Mutating a minibinder against a hemerythrin HHE domain protein

The target is hemerythrin HHE cation binding domain-containing protein, possibly just one domain of it.

Target sequence: MPSTTPRTQPSRKTATRSAAAPRTKTPDAVALLRADHKLVSELFDQFEKSRSTAKKKQLVAQICLELTVHAQVEEEIFYPEVQAALKDKELVPEARVEHQSIKDLIAAVEGVEPGGEDYDAKVKVMSEWVKHHVKEEQNEMFPKAKKSGLDMAELGERIAQRKEELLAQEQAKH

Starting binder sequence: MEEKKDYFKYVIKVLLKMMPLFIRRMMRRIRRAKGSGNSNNRKKAKKFFKKEIKFFLKLLKKFKKLMKQ

Predicted structure:
């Protein structure tokens, strides 16, 4: 009979914030999608500040990749779950129409040689359209999705995994 | 000159594709404003309409600036 009660739980003493503590939890679905929106907004801002044609080309390539992957995970995972949970007849169909418009704008930008007023104007039109779409999602769809009873943590894990797969597929095409 | 004419066609094409969506969104806000005796929904509808008009004008203003050279 071991008489020692295990002294099993010294409270965690003032360890400085350890870099070894992993980020073990994927953000929920809405948080992930909002982060995508923020990244794309930051990339558009960098485009507006840049004077380098080479940098502008890089930024637009990244913006278009991020938008394409973001739209794909929404269409494959987020939108079907939200549409079913809300029995939605308006918000998700409308978002799909906006996604098609954004895809058309991406194609229009990719069909123009970087440098010059026409290229910059098309990117600016795309940025305004993306902002408009993002506001509708964040102000109308996302609040309803969060109140729908959907497991946002589970959806976030699925979205994060699928996004990683899609990004790897696009990079492998080089 | 042909470049500016092509850009005008592009902007108009984009706006026309989205017009039915904007009309549907406006009608949804009107329904919300009529469905209660609550003036708060009227204020929200007005704010939404102002934002949508500003968005359309912003797109057209960029085009107008390009046309002036």
């Amino acid at each position: 009979m071991p008489s020692t009660t295990p002294r099993t739980q010294p409270s965690r003493k003032t360890a400085t914030r350890s870099a070894a503590a992993p980020r073990t939890k994927t953000p929920d679905a809405v948080a992930l999608l909002r982060a995508d929106h923020k990244l794309v907004s930051e990339l558009f801002d960098q485009f507006e500040k840049s004077r380098s044609t080479a940098k502008k080309k890089q930024l637009v390539a990244q913006i278009c990749l991020e938008l394409t992957v973001h739209a794909q995970v929404e269409e494959e995972i987020f939108y079907p779950e939200v549409q079913a949970a809300l029995k939605d007849k308006e918000l998700v169909p409308e978002a799909r129409v906006e996604h098609q418009s954004i895809k058309d704008l991406i194609a229009a930008v990719e069909g123009v040689e970087p440098g010059g007023e026409d290229y910059d104007a098309k990117v600016k039109v795309m940025s305004e359209w993306v902002k408009h779409h993002v506001k509708e999602e964040q102000n109308e769809m996302f609040p309803k999705a969060k109140k729908s009873g959907l497991d946002m943590a589970e959806l976030g894990e699925r979205i994060a995994q699928r996004k990683e797969e899609l990004l790897a597929q696009e990079q492998a095409k080089h | 000159m042909e470049e500016k004419k092509d850009y005008f066609k592009y902007v108009i094409k984009v706006l026309l594709k989205m017009m039915p969506l904007f009309i549907r969104r406006m009608m949804r806000r009107i329904r919300r404003a009529k469905g209660s005796g609550n003036s708060n929904n009227r204020k929200k509808a007005k704010k939404f309409f102002k934002k949508e008009i500003k968005f359309f004008l912003k797109l057209l203003k960029k085009f107008k600036k390009l046309m002036k050279q």

All structures and binding changes here are computed predictions, not lab measurements.

The first mutant changes the binder's tyrosine 10 to aspartate and leucine 66 to phenylalanine, and is predicted to bind about as well as the starting design, which stays the reference. Tyr10, in the first helix, lies against the target's Leu105, Ala108 and Lys122, whereas Asp10 forms a salt bridge with Lys122. In the second helix, Phe66 rests on the target's Ala121, which leucine only grazes. Gains and losses may simply cancel.

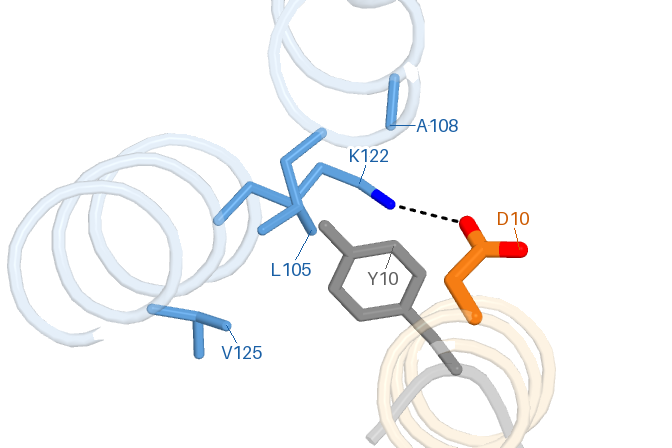
Tyrosine 10 to aspartate near the target's Leu105, Ala108 and Lys122, with the old side chain gray, the new one orange and target residues blue. The close-ups each come from a single predicted structure, whose polar contacts are dashed; the text follows the consensus of the predictions, so the two can differ.

The phenylalanine 48 to glutamine mutant seems, in the model, to bind less strongly than the reference. Phe48, in the second helix, hardly reaches the target's Glu136, so its contacts don't explain why the mutant cannot be placed reliably. Perhaps the ring supports the binder's own fold.

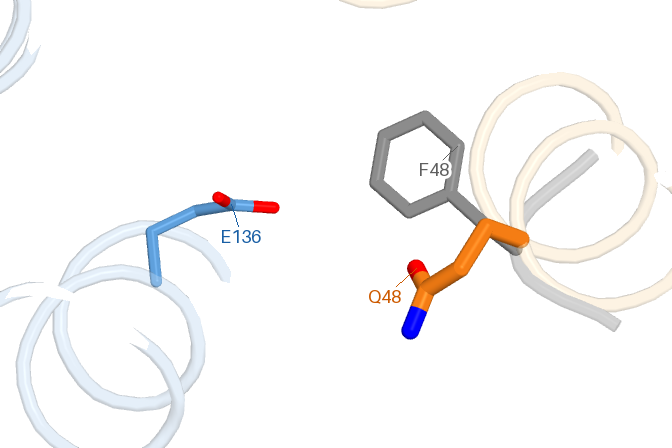
Phenylalanine 48 to glutamine, beside the target's Glu136.

After tyrosine 7 to histidine, arginine 25 to glutamine and leucine 59 to phenylalanine, predicted affinity is much lower. In the reference, Tyr7 covers the target's Ala121 and Val125, Leu59 meets its Glu128 and Trp129, and Arg25 pairs with its Glu94, Glu98 and Glu136. The mutant's position is uncertain. Removing a positive charge from that acidic cluster is a plausible cause, though not an isolated one.

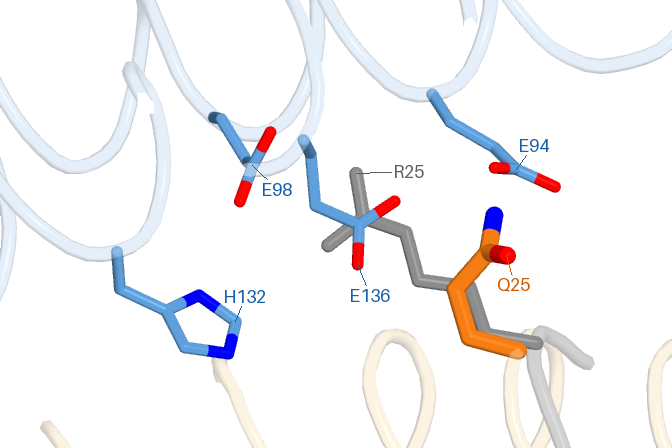
Arginine 25 to glutamine, overlaid on the reference pose, with the target's Glu94, Glu98 and Glu136.

With glutamate 52 to threonine and phenylalanine 55 to aspartate, the binder is expected to bind less readily. Glu52 hydrogen bonds to the target's His132, and Phe55 sits against its Glu128, Trp129 and His132. No dependable complex emerges, but aspartate would put a negative charge near Glu128 and remove a ring from an aromatic patch.

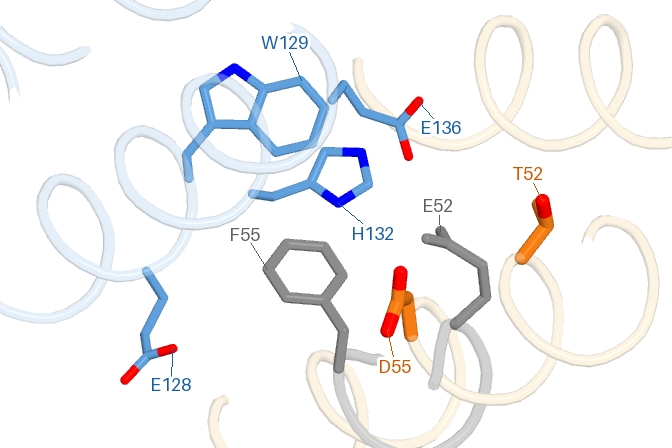
Phenylalanine 55 to aspartate and glutamate 52 to threonine, with the target's Glu128, Trp129 and His132.

The mutant combining phenylalanine 22 to aspartate, arginine 31 to lysine and arginine 32 to lysine appears weaker than the reference in the prediction. Arg31 and Arg32 form salt bridges with the target's Glu90 and Glu140 respectively, while Phe22 has no lasting target contact. Lysine keeps the charge, so Asp22 may be disturbing the fold or repelling the acidic surface. Without a settled binding mode, that is a guess.

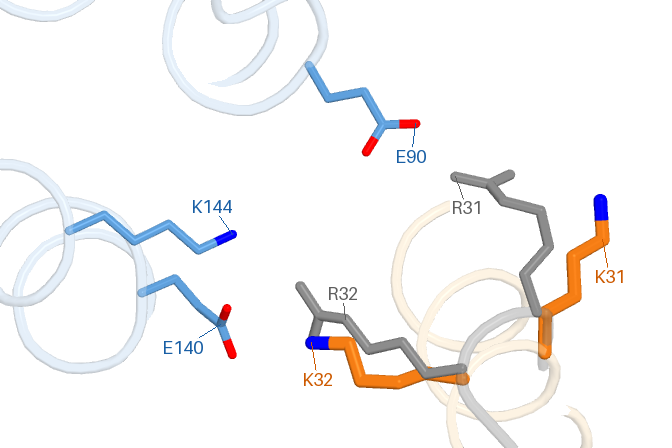
Arginines 31 and 32 to lysine, with the target's Glu90, Glu140 and Lys144.

Following glutamate 3 to isoleucine, arginine 24 to lysine and glutamate 52 to alanine, computed affinity is lower, and the docking is unresolved. Glu3 and Glu52 sit near the target's Asp118 and Glu136 respectively, and Arg24 leans on its Glu94. Any relief from charge repulsion is apparently outweighed, possibly because alanine cannot hydrogen bond to the target's His132.

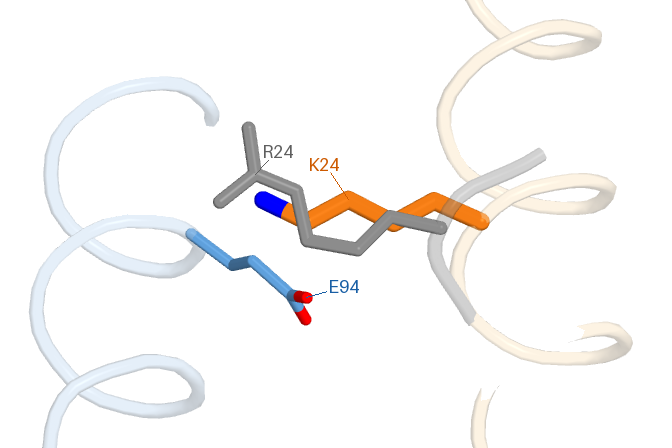
Arginine 24 to lysine, next to the target's Glu94.

Change leucine 21 to methionine and phenylalanine 55 to leucine, and the binder is predicted to bind far less readily. Leu21 lies along the target's Glu94 and Glu98, and Phe55 by its Trp129 and His132. The model cannot seat this mutant with confidence. Both replacements are hydrophobic, which suggests that shape matters at one or both sites.

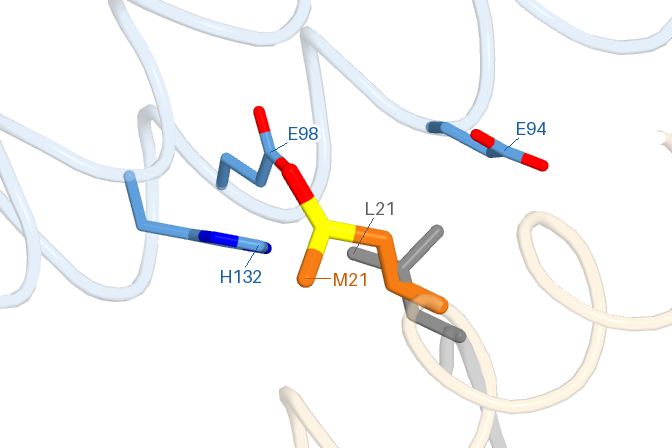
Leucine 21 to methionine, with the target's Glu94, Glu98 and His132.

The mutant with tyrosine 7 to alanine, methionine 18 to arginine and phenylalanine 22 to leucine looks much weaker than the reference in the model, with no clear placement. Alanine gives up the ring that covers the target's Ala121 and Val125. Met18 touches the target's Glu98 and Trp129, and although arginine could pair with the glutamate, it may be too large for this spot.

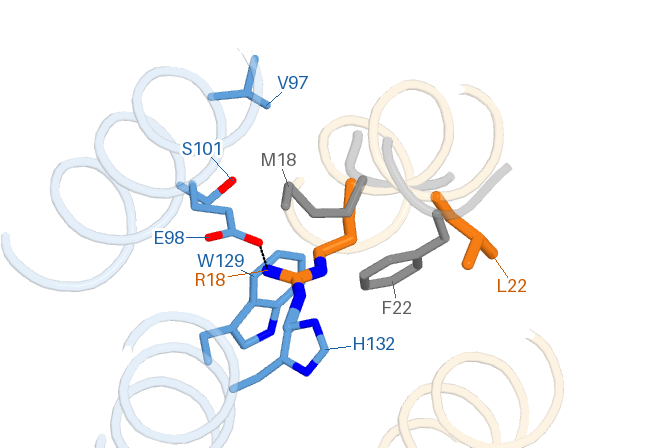
Methionine 18 to arginine and phenylalanine 22 to leucine, with the target's Glu98, Trp129 and His132.

After leucine 21 to phenylalanine and arginine 28 to asparagine, expected affinity is far lower. Arg28 forms salt bridges with the target's Glu90 and Glu94, which a short, neutral asparagine cannot replace. A ring at 21 might also crowd the target's Glu94 and Glu98, though the predicted complex is too uncertain to tell.

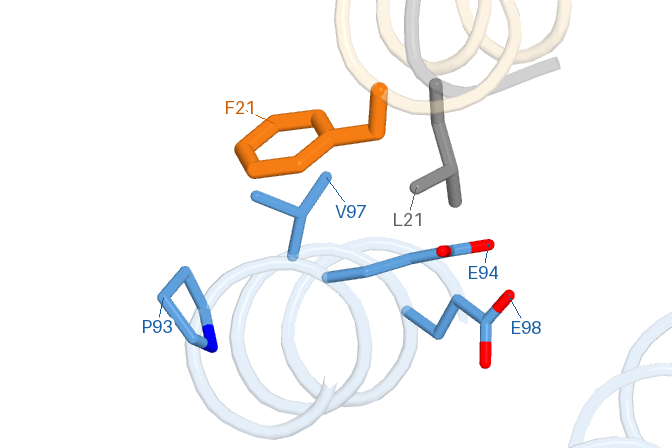
Leucine 21 to phenylalanine, with the target's Glu94, Val97 and Glu98.

With arginine 31 to glutamate, the binder is predicted to bind about as before, and the reference is unchanged. The salt bridge to the target's Glu90 disappears, and Glu31 makes no persistent contact. Since even charge reversal is tolerated, that bridge is probably peripheral.

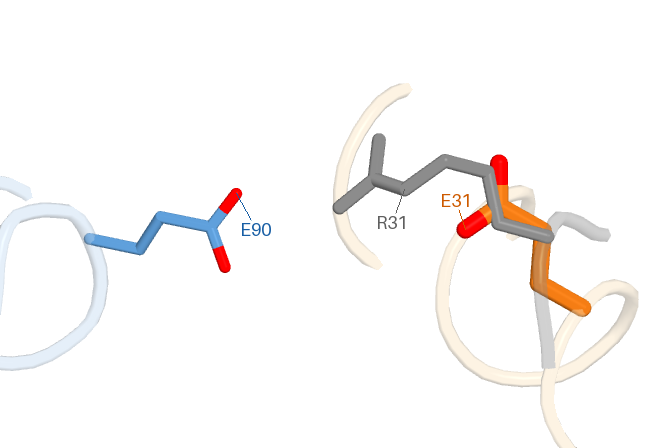
Arginine 31 to glutamate, near the target's Glu90.

The arginine 25 to lysine, arginine 28 to tyrosine mutant seems to bind much less strongly than the reference, going by the prediction, and finds no convincing position. Together these arginines engage the target's Glu90, Glu94, Glu98 and Glu136. Tyrosine drops a charge, and lysine lacks the broad guanidinium group that can span neighboring carboxylates. Either could account for the loss.

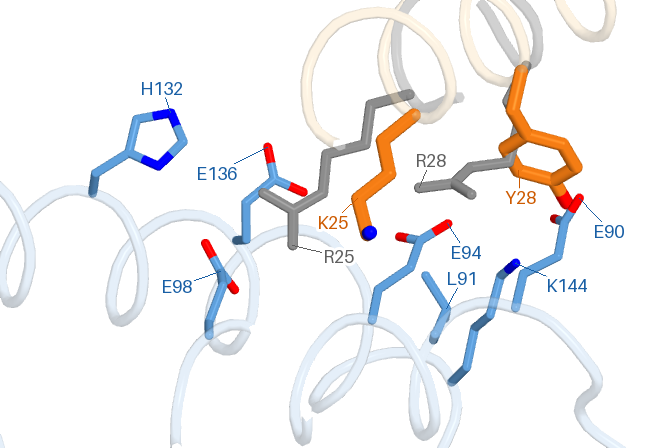
Arginine 25 to lysine and arginine 28 to tyrosine, overlaid on the reference pose, with the target's Glu90, Glu94, Glu98 and Glu136.

After arginine 28 to threonine alone, modelled affinity is much lower, and the binder has no well-defined place on the target. This isolates Arg28, which likely supplies the reach and charge needed by the target's Glu90 and Glu94. Its loss could also be enough to explain the asparagine and tyrosine mutants.

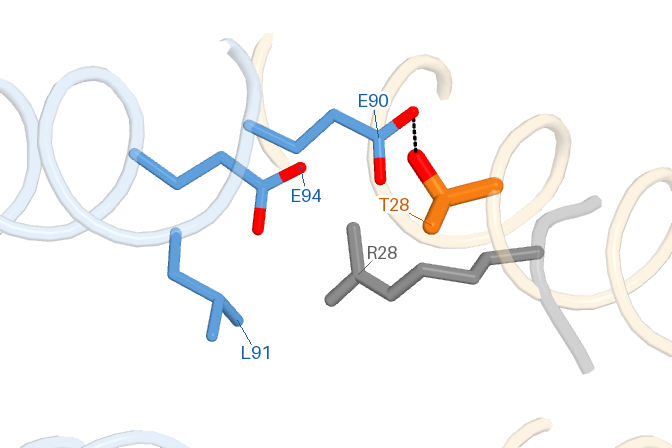
Arginine 28 to threonine, with the target's Glu90, Leu91 and Glu94.

Take valine 14 to leucine, and the binder is predicted to bind far more readily. Val14, in the first helix, touches only the target's Trp129, while Leu14 also reaches its Asp104 and Leu105, apparently filling space that valine leaves open. Nearby, the binder's Tyr10 gains a hydrogen bond to the Asp104 backbone, and its Lys17 loses a salt bridge to that residue. This mutant becomes the reference.

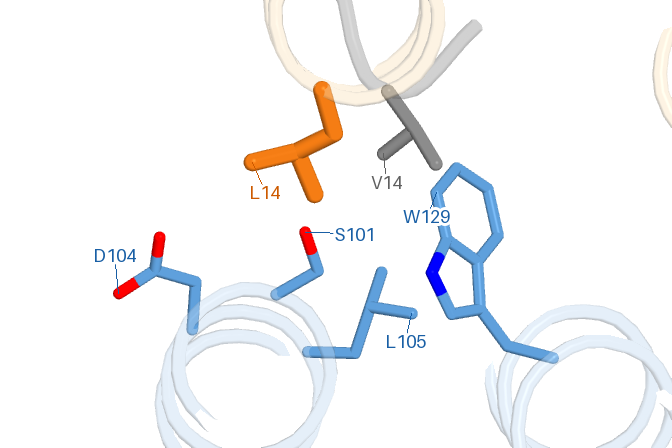
Valine 14 to leucine, with the target's Asp104, Leu105 and Trp129.

The leucine 14 to alanine mutant comes out much weaker than the new reference in the model. Ala14 contacts the target's Ser101 and Trp129 but falls short of its Asp104 and Leu105. The binder's Lys17 salt bridge returns without rescuing it, so filling this space seems to matter more than that charge pair. Leu14 stays.

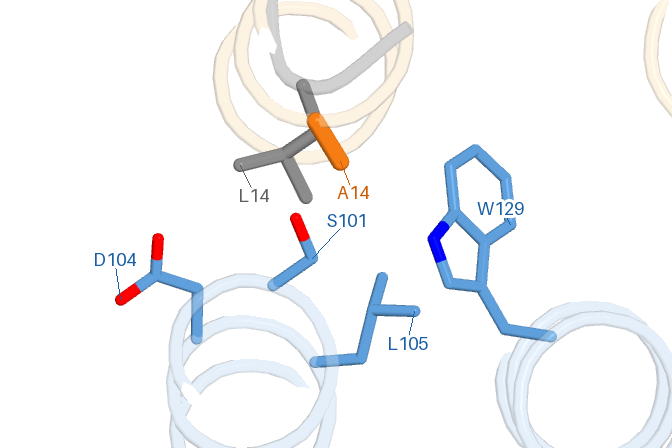
Leucine 14 to alanine, with the target's Ser101, Asp104, Leu105 and Trp129.

After tyrosine 10 to leucine and leucine 21 to isoleucine, predicted affinity is higher. Leu10 still rests on the target's Asp104 but gives up the backbone hydrogen bond. Ile21 touches the target's Glu94 and Val97, just as Leu21 does in the reference. The contacts don't explain the gain, and neither mutation can be credited alone. Both join Leu14 in the reference.

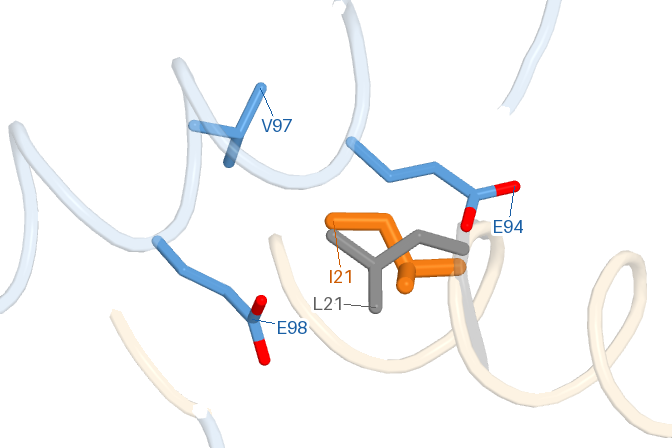
Leucine 21 to isoleucine, with the target's Glu94, Val97 and Glu98.

With arginine 32 to glutamine, glutamate 52 to lysine and phenylalanine 55 to tyrosine, the binder is expected to bind far less readily. Gln32 loses the salt bridge to the target's Glu140. Lys52 trades the hydrogen bond with the target's His132 for a salt bridge to its Glu136, which the binder's Arg28 no longer reaches. Tyr55 keeps His132 but loses Glu128 and Trp129 on the target. The new charge pair apparently cannot offset these losses, and the reference stands.

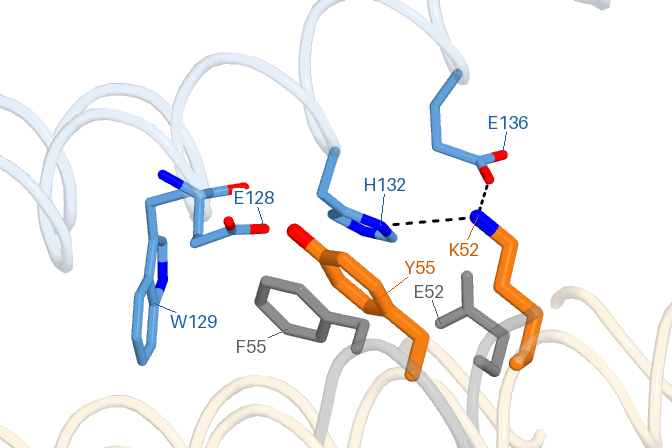
Phenylalanine 55 to tyrosine and glutamate 52 to lysine, with the target's Trp129, His132 and Glu136.

The mutant with methionine 18 to glutamine, leucine 59 to glutamine and lysine 62 to histidine seems, as modelled, to bind more strongly than the reference. Gln18 keeps methionine's contacts with the target's Glu98 and Trp129 and adds a hydrogen bond to Glu98. Gln59 leaves the target's Val125 but hydrogen bonds to its Glu128 and Trp129. His62 moves from the target's Lys124 to its Val125 and Glu128, hydrogen bonding to the latter. Satisfying polar groups around the tryptophan probably helps, though the individual shares are unknown. All three are kept.

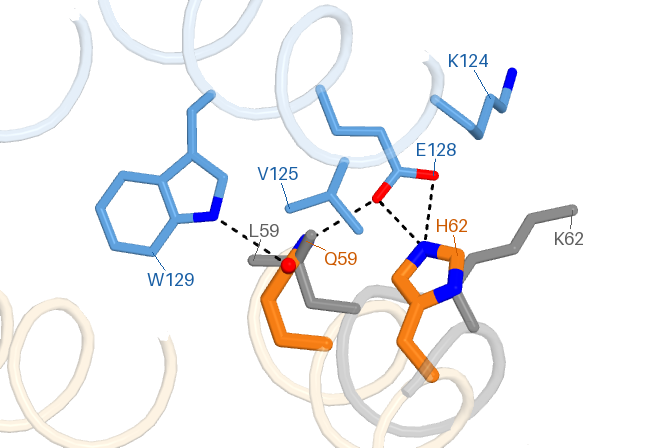
Leucine 59 to glutamine and lysine 62 to histidine, with the target's Lys124, Val125, Glu128 and Trp129.

That mutant is the best overall, with a confidently modelled interface and much stronger predicted binding than the start. It carries Leu10, Leu14, Gln18, Ile21, Gln59 and His62.

Final binder sequence: MEEKKDYFKLVIKLLLKQMPIFIRRMMRRIRRAKGSGNSNNRKKAKKFFKKEIKFFLKQLKHFKKLMKQ

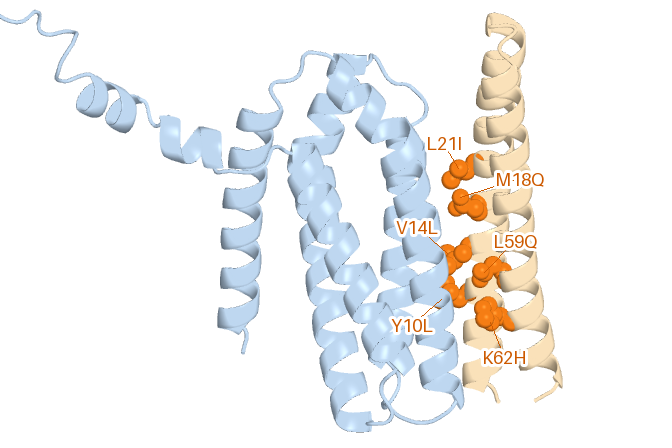
The final complex, with the target pale blue, the binder pale orange and side chains that differ from the start as orange spheres.

For this target, the predictions favor hydrophobic packing around its Trp129. Binder position 14 prefers leucine, which reaches the target's Leu105, over valine or alanine. Phe55 covers the target's Trp129 and His132, with Glu52 hydrogen bonding to the histidine. Every mutant replacing either fares worse, though always alongside other mutations. Around this patch, the favored combinations put hydrogen bonding side chains at 18, 59 and 62, facing the target's Glu98 and Glu128, and aliphatic ones at 10 and 21.

The predictions also favor arginines along the first helix, facing the target's Glu90, Glu94, Glu98, Glu136 and Glu140. The evidence is clearest for Arg28 and indirect for Arg25, while Arg31 is dispensable. What they disfavor is shrinking position 14, neutralizing 28, swapping Phe48 for glutamine despite its slight target contact, and assuming that any new salt bridge pays for lost packing.